**Scientist:** The target is an HTH arsR-type domain-containing protein from Bacillota.

Target sequence: MLNYEKNAEVLKALAHPIRIKILKELITRGACNVTQIVDILGIPQSTVSQHLSKMKSQKLIMNDRKGLEVYYSAQNKTINSIVEILLDLKILIVSKN

Starting minibinder: SEQAERYKQQTFANIKQLSKETREDVKDVMIKLIDYLADMKYDEVEKLVPGFFERASKKSQYAVDAMKNIISLFKLFIKEMNEQN

Backbone model:
């Protein structure tokens, strides 16, 4: 039996410009902590934390505690493939220069 | 999964052959697919996807093939999510 509500909730967590940008950075750079994501996106930490919480609850990202820091990484391989195609179609990625 | 990787790589190969305008069209359709599926607007998906294939078939088989692989990725996502429950 297909669970369309669960699929829709995962895609709702993806369907936001900021959350797509977060995923793109995690896919390209690897795991990041909140401070790095704040620096990349240039938005308030509380806003970043809210987006990360929603993405984690829908298993788009996972976290890993390394000492006193929490690092986030992209989790879903099929979603990651979809995002990587969007990247190849020239969606802008904030990079460290 | 190996299947998601294969669809991704095939999509990359087809996208390389597209004009800038057609790449933008593919991108816009992918974003709308995400939005419509997230809101369970399947009637909108049923207009969106055939509409793309109609205009792409007149311009580029590469665009048609790229979108077929992209749709396969979305179908694979739906299948995997249902299997995890």
């Amino acid at each position: 039996m297909l669970n369309y509500e669960k699929n829709a909730e995962v895609l709702k967590a993806l369907a936001h410009p900021i959350r797509i940008k977060i995923l793109k950075e995690l896919i390209t750079r690897g795991a990041c902590n909140v401070t790095q994501i704040v620096d990349i996106l240039g938005i308030p930490q509380s806003t970043v934390s809210q987006h990360l919480s929603k993405m984690k609850s829908q298993k788009l990202i996972m976290n890993d505690r390394k000492g006193l820091e929490v690092y986030y990484s992209a989790q879903n391989k099929t979603i990651n493939s979809i995002v990587e195609i969007l990247l190849d179609l020239k969606i802008l990625i904030v990079s460290k220069n | 999964s190996e299947q998601a990787e294969r669809y991704k790589q095939q999509t990359f190969a087809n996208i390389k052959q597209l004009s800038k305008e057609t790449r933008e069209d593919v991108k816009d359709v992918m974003i709308k697919l995400i939005d419509y599926l997230a809101d369970m607007k399947y009637d909108e998906v049923e207009k969106l996807v055939p509409g793309f294939f109609e205009r792409a078939s007149k311009k580029s088989q590469y665009a048609v093939d790229a979108m077929k692989n992209i749709i396969s990725l979305f179908k694979l996502f739906i299948k995997e999510m249902n299997e995890q429950n």

All structures and outcomes here come from prediction, not from measurement.

With glutamate in place of Asp39 in helix 2, how well does this binder bind?

**Colleague:** Probably about as well as before. Both acidic side chains only graze the target's Lys12, so the extra length seems to offer little. The starting design remains the incumbent, the best so far, on which the next variant is built.

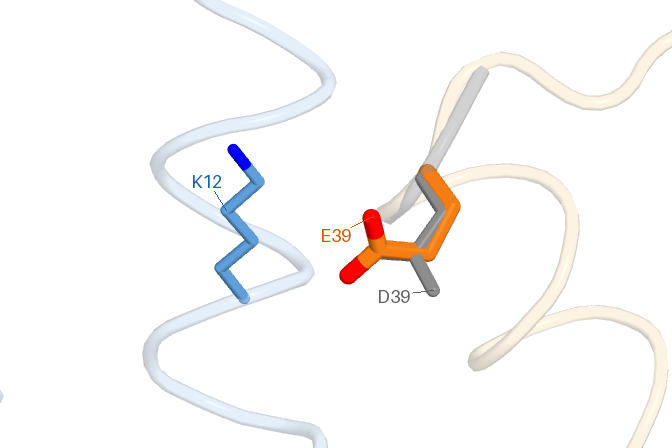
Glutamate (orange) in place of binder Asp39 (gray), with target Lys12 (blue). Each close-up shows one of several predicted models, with close polar atoms joined by dashes; a bond that most other predictions lack is treated as absent in the text.

**Scientist:** What does arginine in place of Leu73, in the binder's helix 4, do to affinity?

**Colleague:** Predicted affinity falls sharply. Leucine rests against the target's Ser81 and Ile82, whereas the arginine variant cannot be placed reliably on the target. A long, charged side chain presumably suits this partly hydrophobic spot poorly. Leu73 stays.

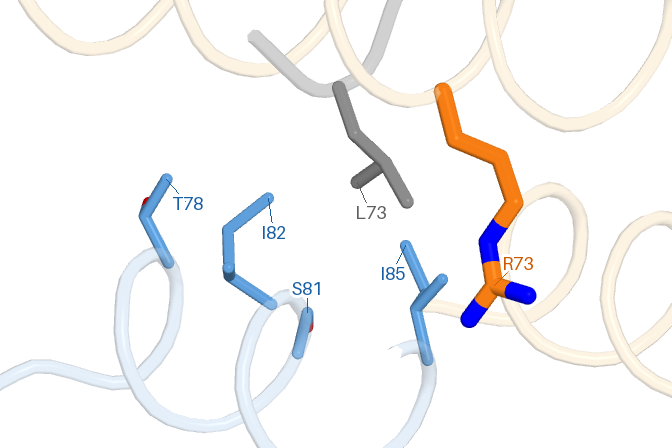
Arginine in place of binder Leu73, with target Thr78, Ser81, Ile82 and Ile85.

**Scientist:** Is the target bound less tightly with leucine in place of the binder's Asp35, in helix 2?

**Colleague:** No, more tightly, the prediction says. Either residue only brushes the target's Ala15, so the contacts don't explain the gain. Replacing a charge with a nonpolar group near that alanine may help. This variant becomes the incumbent.

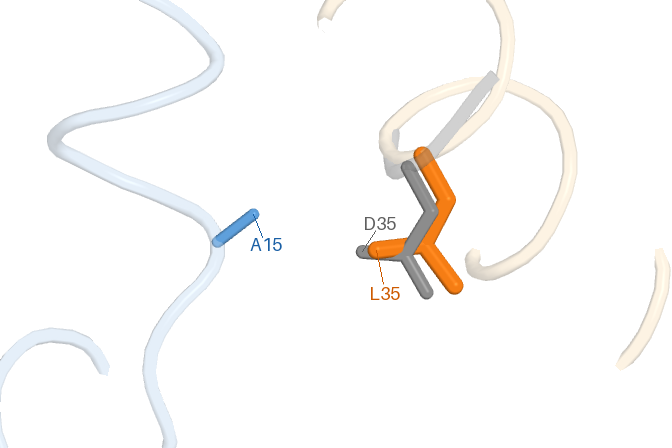
Leucine in place of binder Asp35, with target Ala15.

**Scientist:** How well does the binder do with tyrosine in place of Lys8, in helix 1?

**Colleague:** Probably far less well. Lysine lies against the target's Ser81, Glu84 and Ile85 and forms a salt bridge with Glu84. Tyrosine loses the bridge and the Ile85 contact, and the binder's Phe12 and Ile15 lose contacts too. Gains elsewhere, including a salt bridge from binder Lys27 to target Asp88, apparently cannot compensate. Lys8 stays.

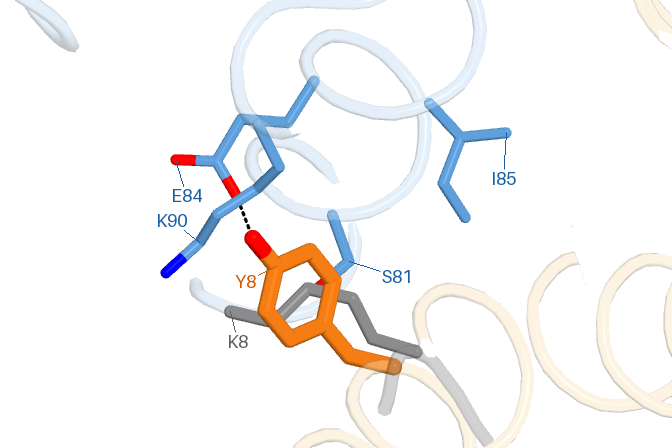
Tyrosine in place of binder Lys8, with target Ser81, Glu84, Ile85 and Lys90.

**Scientist:** How does leucine in place of Met30, in the binder's helix 2, affect affinity?

**Colleague:** Computed affinity increases. Methionine reaches the target's Ile82, Ile85 and Leu86, while leucine keeps only Leu86, and binder Ile34 loses touch with target Ala15. The contacts therefore don't account for the improvement, though the less flexible leucine may cost less to hold in position. Leu30 joins Leu35 in the incumbent.

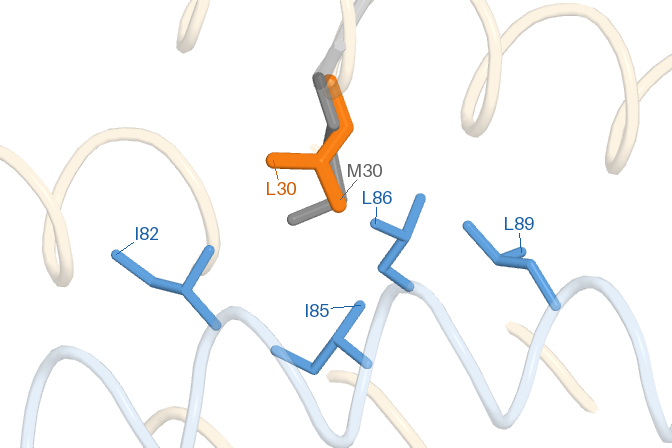
Leucine in place of binder Met30, with target Ile82, Ile85, Leu86 and Leu89.

**Scientist:** Does tryptophan in place of Ala38, in helix 2, loosen the binder's hold?

**Colleague:** Yes, the predicted hold is much looser. Alanine nestles against the target's Leu11 and Lys12. Tryptophan trades Leu11 for the target's Ala15, and contacts shift along the binder's helix 2. The large ring probably doesn't fit where a methyl group lets the helices sit close. Ala38 is kept.

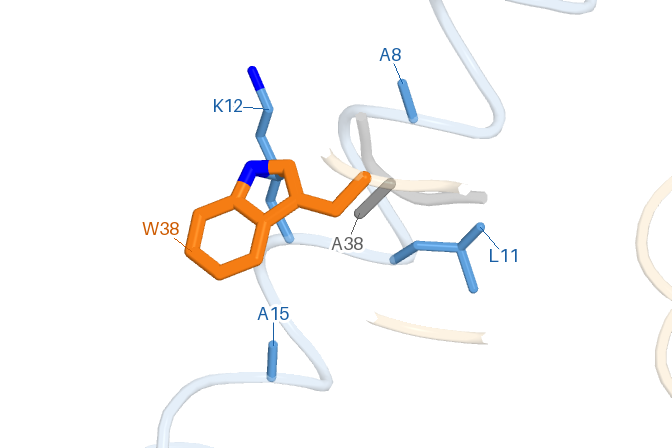
Tryptophan in place of binder Ala38, with target Ala8, Leu11, Lys12 and Ala15.

**Scientist:** How well does the present incumbent bind with glutamate in place of its Asp39?

**Colleague:** Probably about as well as it already does. Aspartate's contact with the target's Lys12 is marginal, and glutamate has no consistent partner, suggesting that neither contributes much. The incumbent is unchanged.

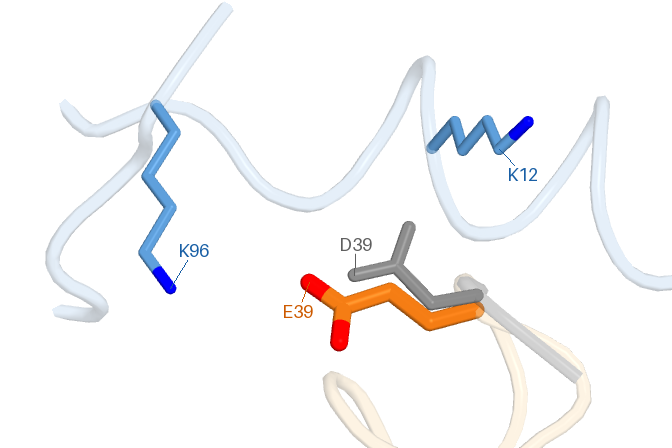
Glutamate in place of binder Asp39, with target Lys12 and Lys96.

**Scientist:** Evaluate the effect on affinity of phenylalanine in place of Leu37, in the binder's helix 2.

**Colleague:** Predicted affinity decreases. Both residues meet the target's Leu11, but with phenylalanine, binder Lys8 loses target Ile85 and binder Ile31 loses target Leu86. The bulkier ring may nudge the binder out of alignment. Leu37 stays.

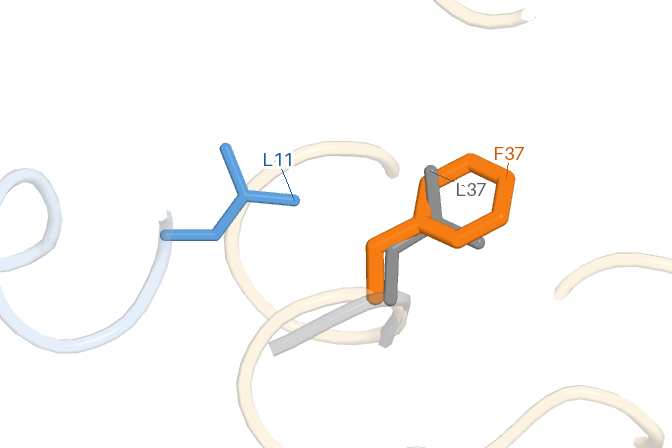
Phenylalanine in place of binder Leu37, with target Leu11.

**Scientist:** Is binding weaker with tyrosine in place of Phe74, in the binder's helix 4?

**Colleague:** Yes, it is expected to be far weaker. Phenylalanine sits against the target's Ile82, and the tyrosine variant has no dependable bound arrangement. The added hydroxyl plausibly lands in nonpolar surroundings without room or a hydrogen-bond partner. Phe74 is retained.

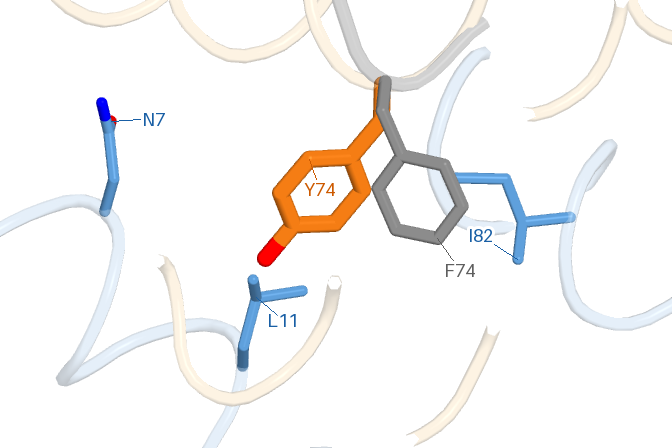
Tyrosine in place of binder Phe74, laid onto the earlier design's pose, with target Asn7, Leu11 and Ile82.

**Scientist:** With alanine in place of Leu35, how well does the binder bind?

**Colleague:** Probably less well than before. Leucine's light touch on the target's Ala15 disappears, as does the contact between binder Lys8 and target Ile85. Since alanine is also uncharged, leucine's advantage may involve its size or hydrophobic surface as well. Leu35 stays.

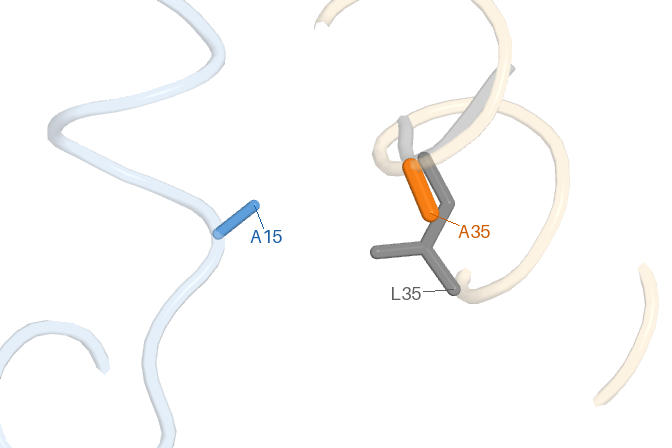
Alanine in place of binder Leu35, with target Ala15.

**Scientist:** What happens to affinity with glutamate in place of Met40, in the loop after the binder's helix 2?

**Colleague:** It drops in the prediction. Methionine lies across the target's Tyr4, Glu5 and Ala8. Glutamate keeps the packing against Ala8 only and brings its negative charge close to Glu5, which likely repels it. The mutation is not kept.

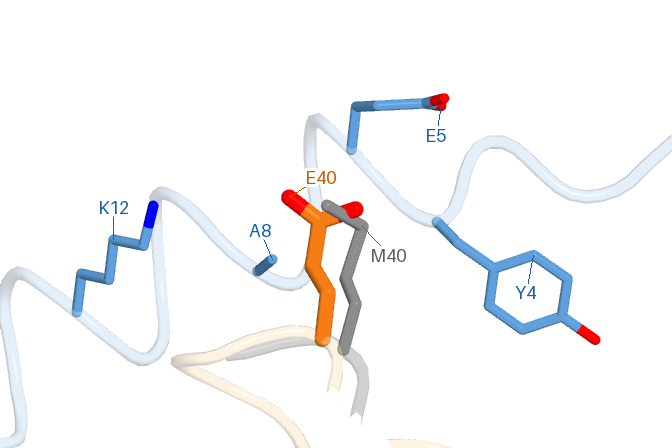
Glutamate in place of binder Met40, with target Tyr4, Glu5, Ala8 and Lys12.

**Scientist:** Is the target held less tightly with phenylalanine in place of that same Met40?

**Colleague:** Yes, much less tightly, as modelled. The ring meets the same target residues, Tyr4, Glu5 and Ala8. Binder Arg23 loses target Leu92, but that also happens with glutamate, so the contacts leave the size of the drop unexplained. Perhaps this site needs a side chain that is both nonpolar and pliable. Met40 stays.

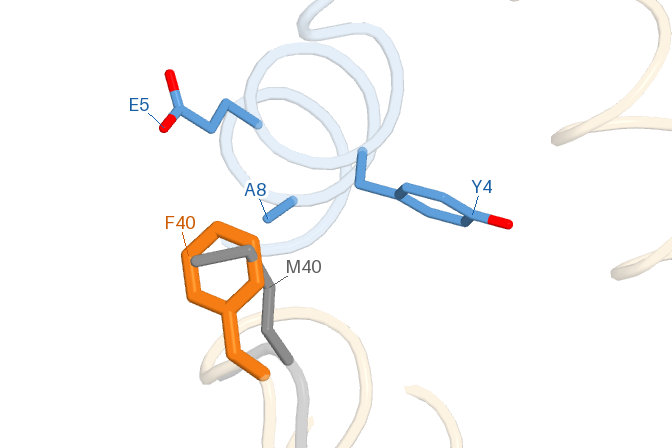
Phenylalanine in place of binder Met40, with target Tyr4, Glu5 and Ala8.

**Scientist:** Now that the binder carries Leu30, how well does it bind with tyrosine in place of Lys8?

**Colleague:** Probably far less well than the incumbent. Here tyrosine touches the target's Glu84 and Ile85 and hydrogen-bonds to its Asp88. But the salt bridge is gone again, and binder Phe12 again loses target Glu84 and Ile85. These shared losses suggest that lysine both pairs with the acid and leaves Phe12 room. Lys8 stays.

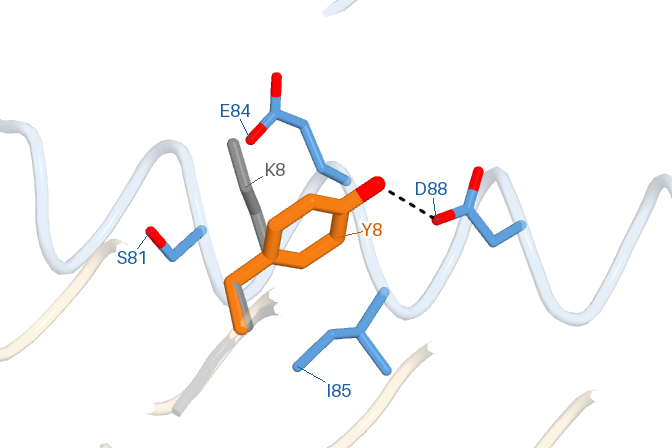
Tyrosine in place of binder Lys8, with target Ser81, Glu84, Ile85 and Asp88.

**Scientist:** Evaluate valine in place of Ile15, in the binder's helix 1.

**Colleague:** There is no discernible effect on predicted affinity. Both branched, nonpolar side chains reach the target's Leu89, so isoleucine's extra carbon seems dispensable here. The incumbent keeps Ile15.

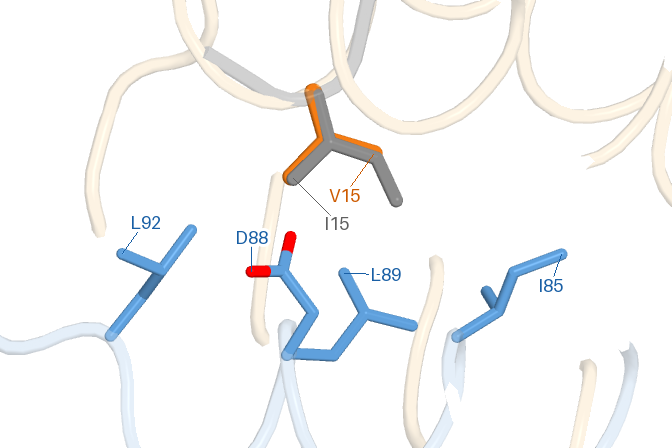
Valine in place of binder Ile15, with target Ile85, Asp88, Leu89 and Leu92.

**Scientist:** Does arginine in place of Phe77, in the binder's helix 4, weaken binding?

**Colleague:** Yes, predicted binding is far weaker. Phenylalanine fits among the target's Asn7, Val10, Leu11 and Ile79, spanning helices from both ends of the target chain. With arginine, the binder's placement becomes uncertain, probably because this largely hydrophobic pocket cannot accommodate a charge. Phe77 stays.

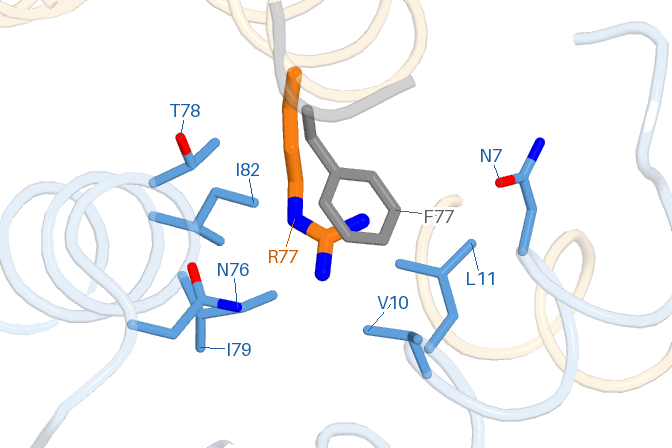
Arginine in place of binder Phe77, with target residues including Asn7, Val10, Leu11 and Ile79.

**Scientist:** How well does the binder bind with valine in place of Arg23, in helix 2?

**Colleague:** Probably better than before. Arginine touches the target's Leu89, Leu92 and Lys96, putting positive charge beside that lysine. Valine meets Leu89, Ile93 and Lys96, and binder Ile15 gains contact with target Asp88. Relief of repulsion and a better hydrophobic match are the likely reasons. Val23 enters the incumbent.

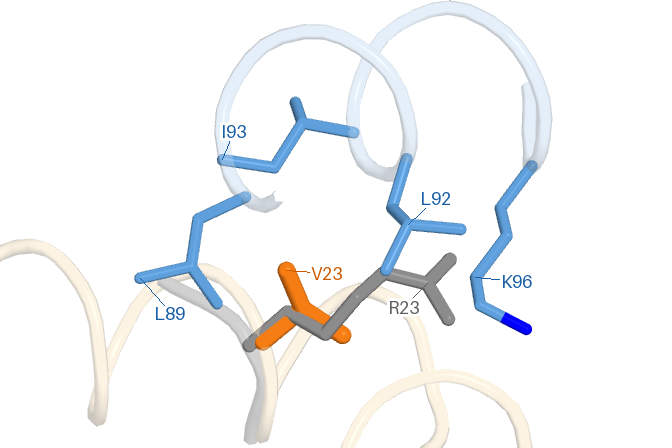
Valine in place of binder Arg23, with target Leu89, Leu92, Ile93 and Lys96.

**Scientist:** What is the effect on affinity of valine in place of the binder's Leu30?

**Colleague:** Computed affinity decreases greatly. Leucine sits against the target's Leu86, which valine hardly reaches, and the binder's Ile15, Lys20 and Val23 lose target Asp88, Ile93 and Leu89, respectively. Valine is shorter than leucine or methionine and less suited to a helix, and either could contribute. Leu30 stays.

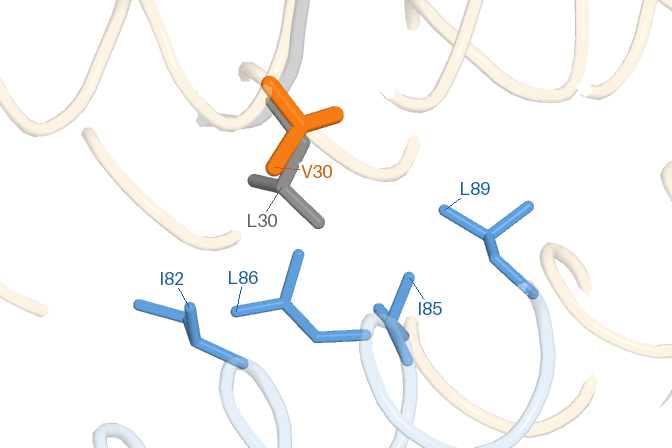
Valine in place of binder Leu30, with target Ile82, Ile85, Leu86 and Leu89.

**Scientist:** Which variant ranks highest overall?

**Colleague:** The one combining Val23, Leu30 and Leu35, which is predicted to bind far better than the starting design.

Its sequence: SEQAERYKQQTFANIKQLSKETVEDVKDVLIKLILYLADMKYDEVEKLVPGFFERASKKSQYAVDAMKNIISLFKLFIKEMNEQN

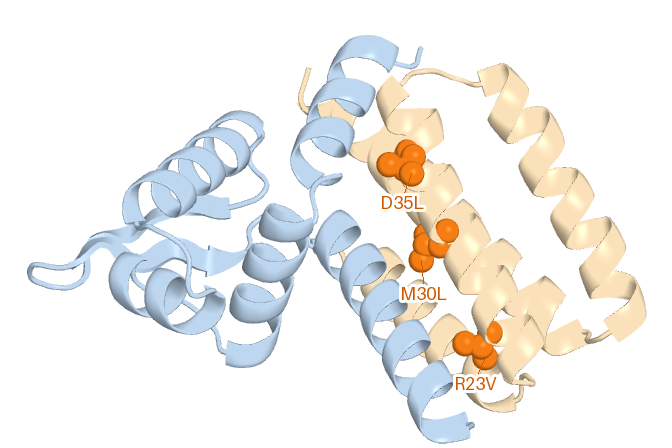
The final complex, with the target pale blue, the binder pale orange and the side chains that differ from the start as orange spheres.

**Scientist:** So what does this target want from a binder?

**Colleague:** The predictions favor closely fitted nonpolar side chains along the target's helices, around Leu11 and from Ile82 to Ile93. On the binder's helix 4, that means Leu73, Phe74 and Phe77. On helix 2, it means compact Val23, leucines at 30 and 37, small Ala38, and Leu35 at the rim. Flexible Met40 is preferred in the following loop, and Lys8 supplies a positive partner for the target's Glu84. Binder positions 15 and 39 tolerate the conservative mutations tried.

The predictions disfavor arginine at binder positions 73 and 77, a hydroxyl at 74, the aromatic replacements tried at 8, 37, 38 and 40, and shortening position 30 to valine. They also favor keeping like charges away from the target's Glu5 and Lys96.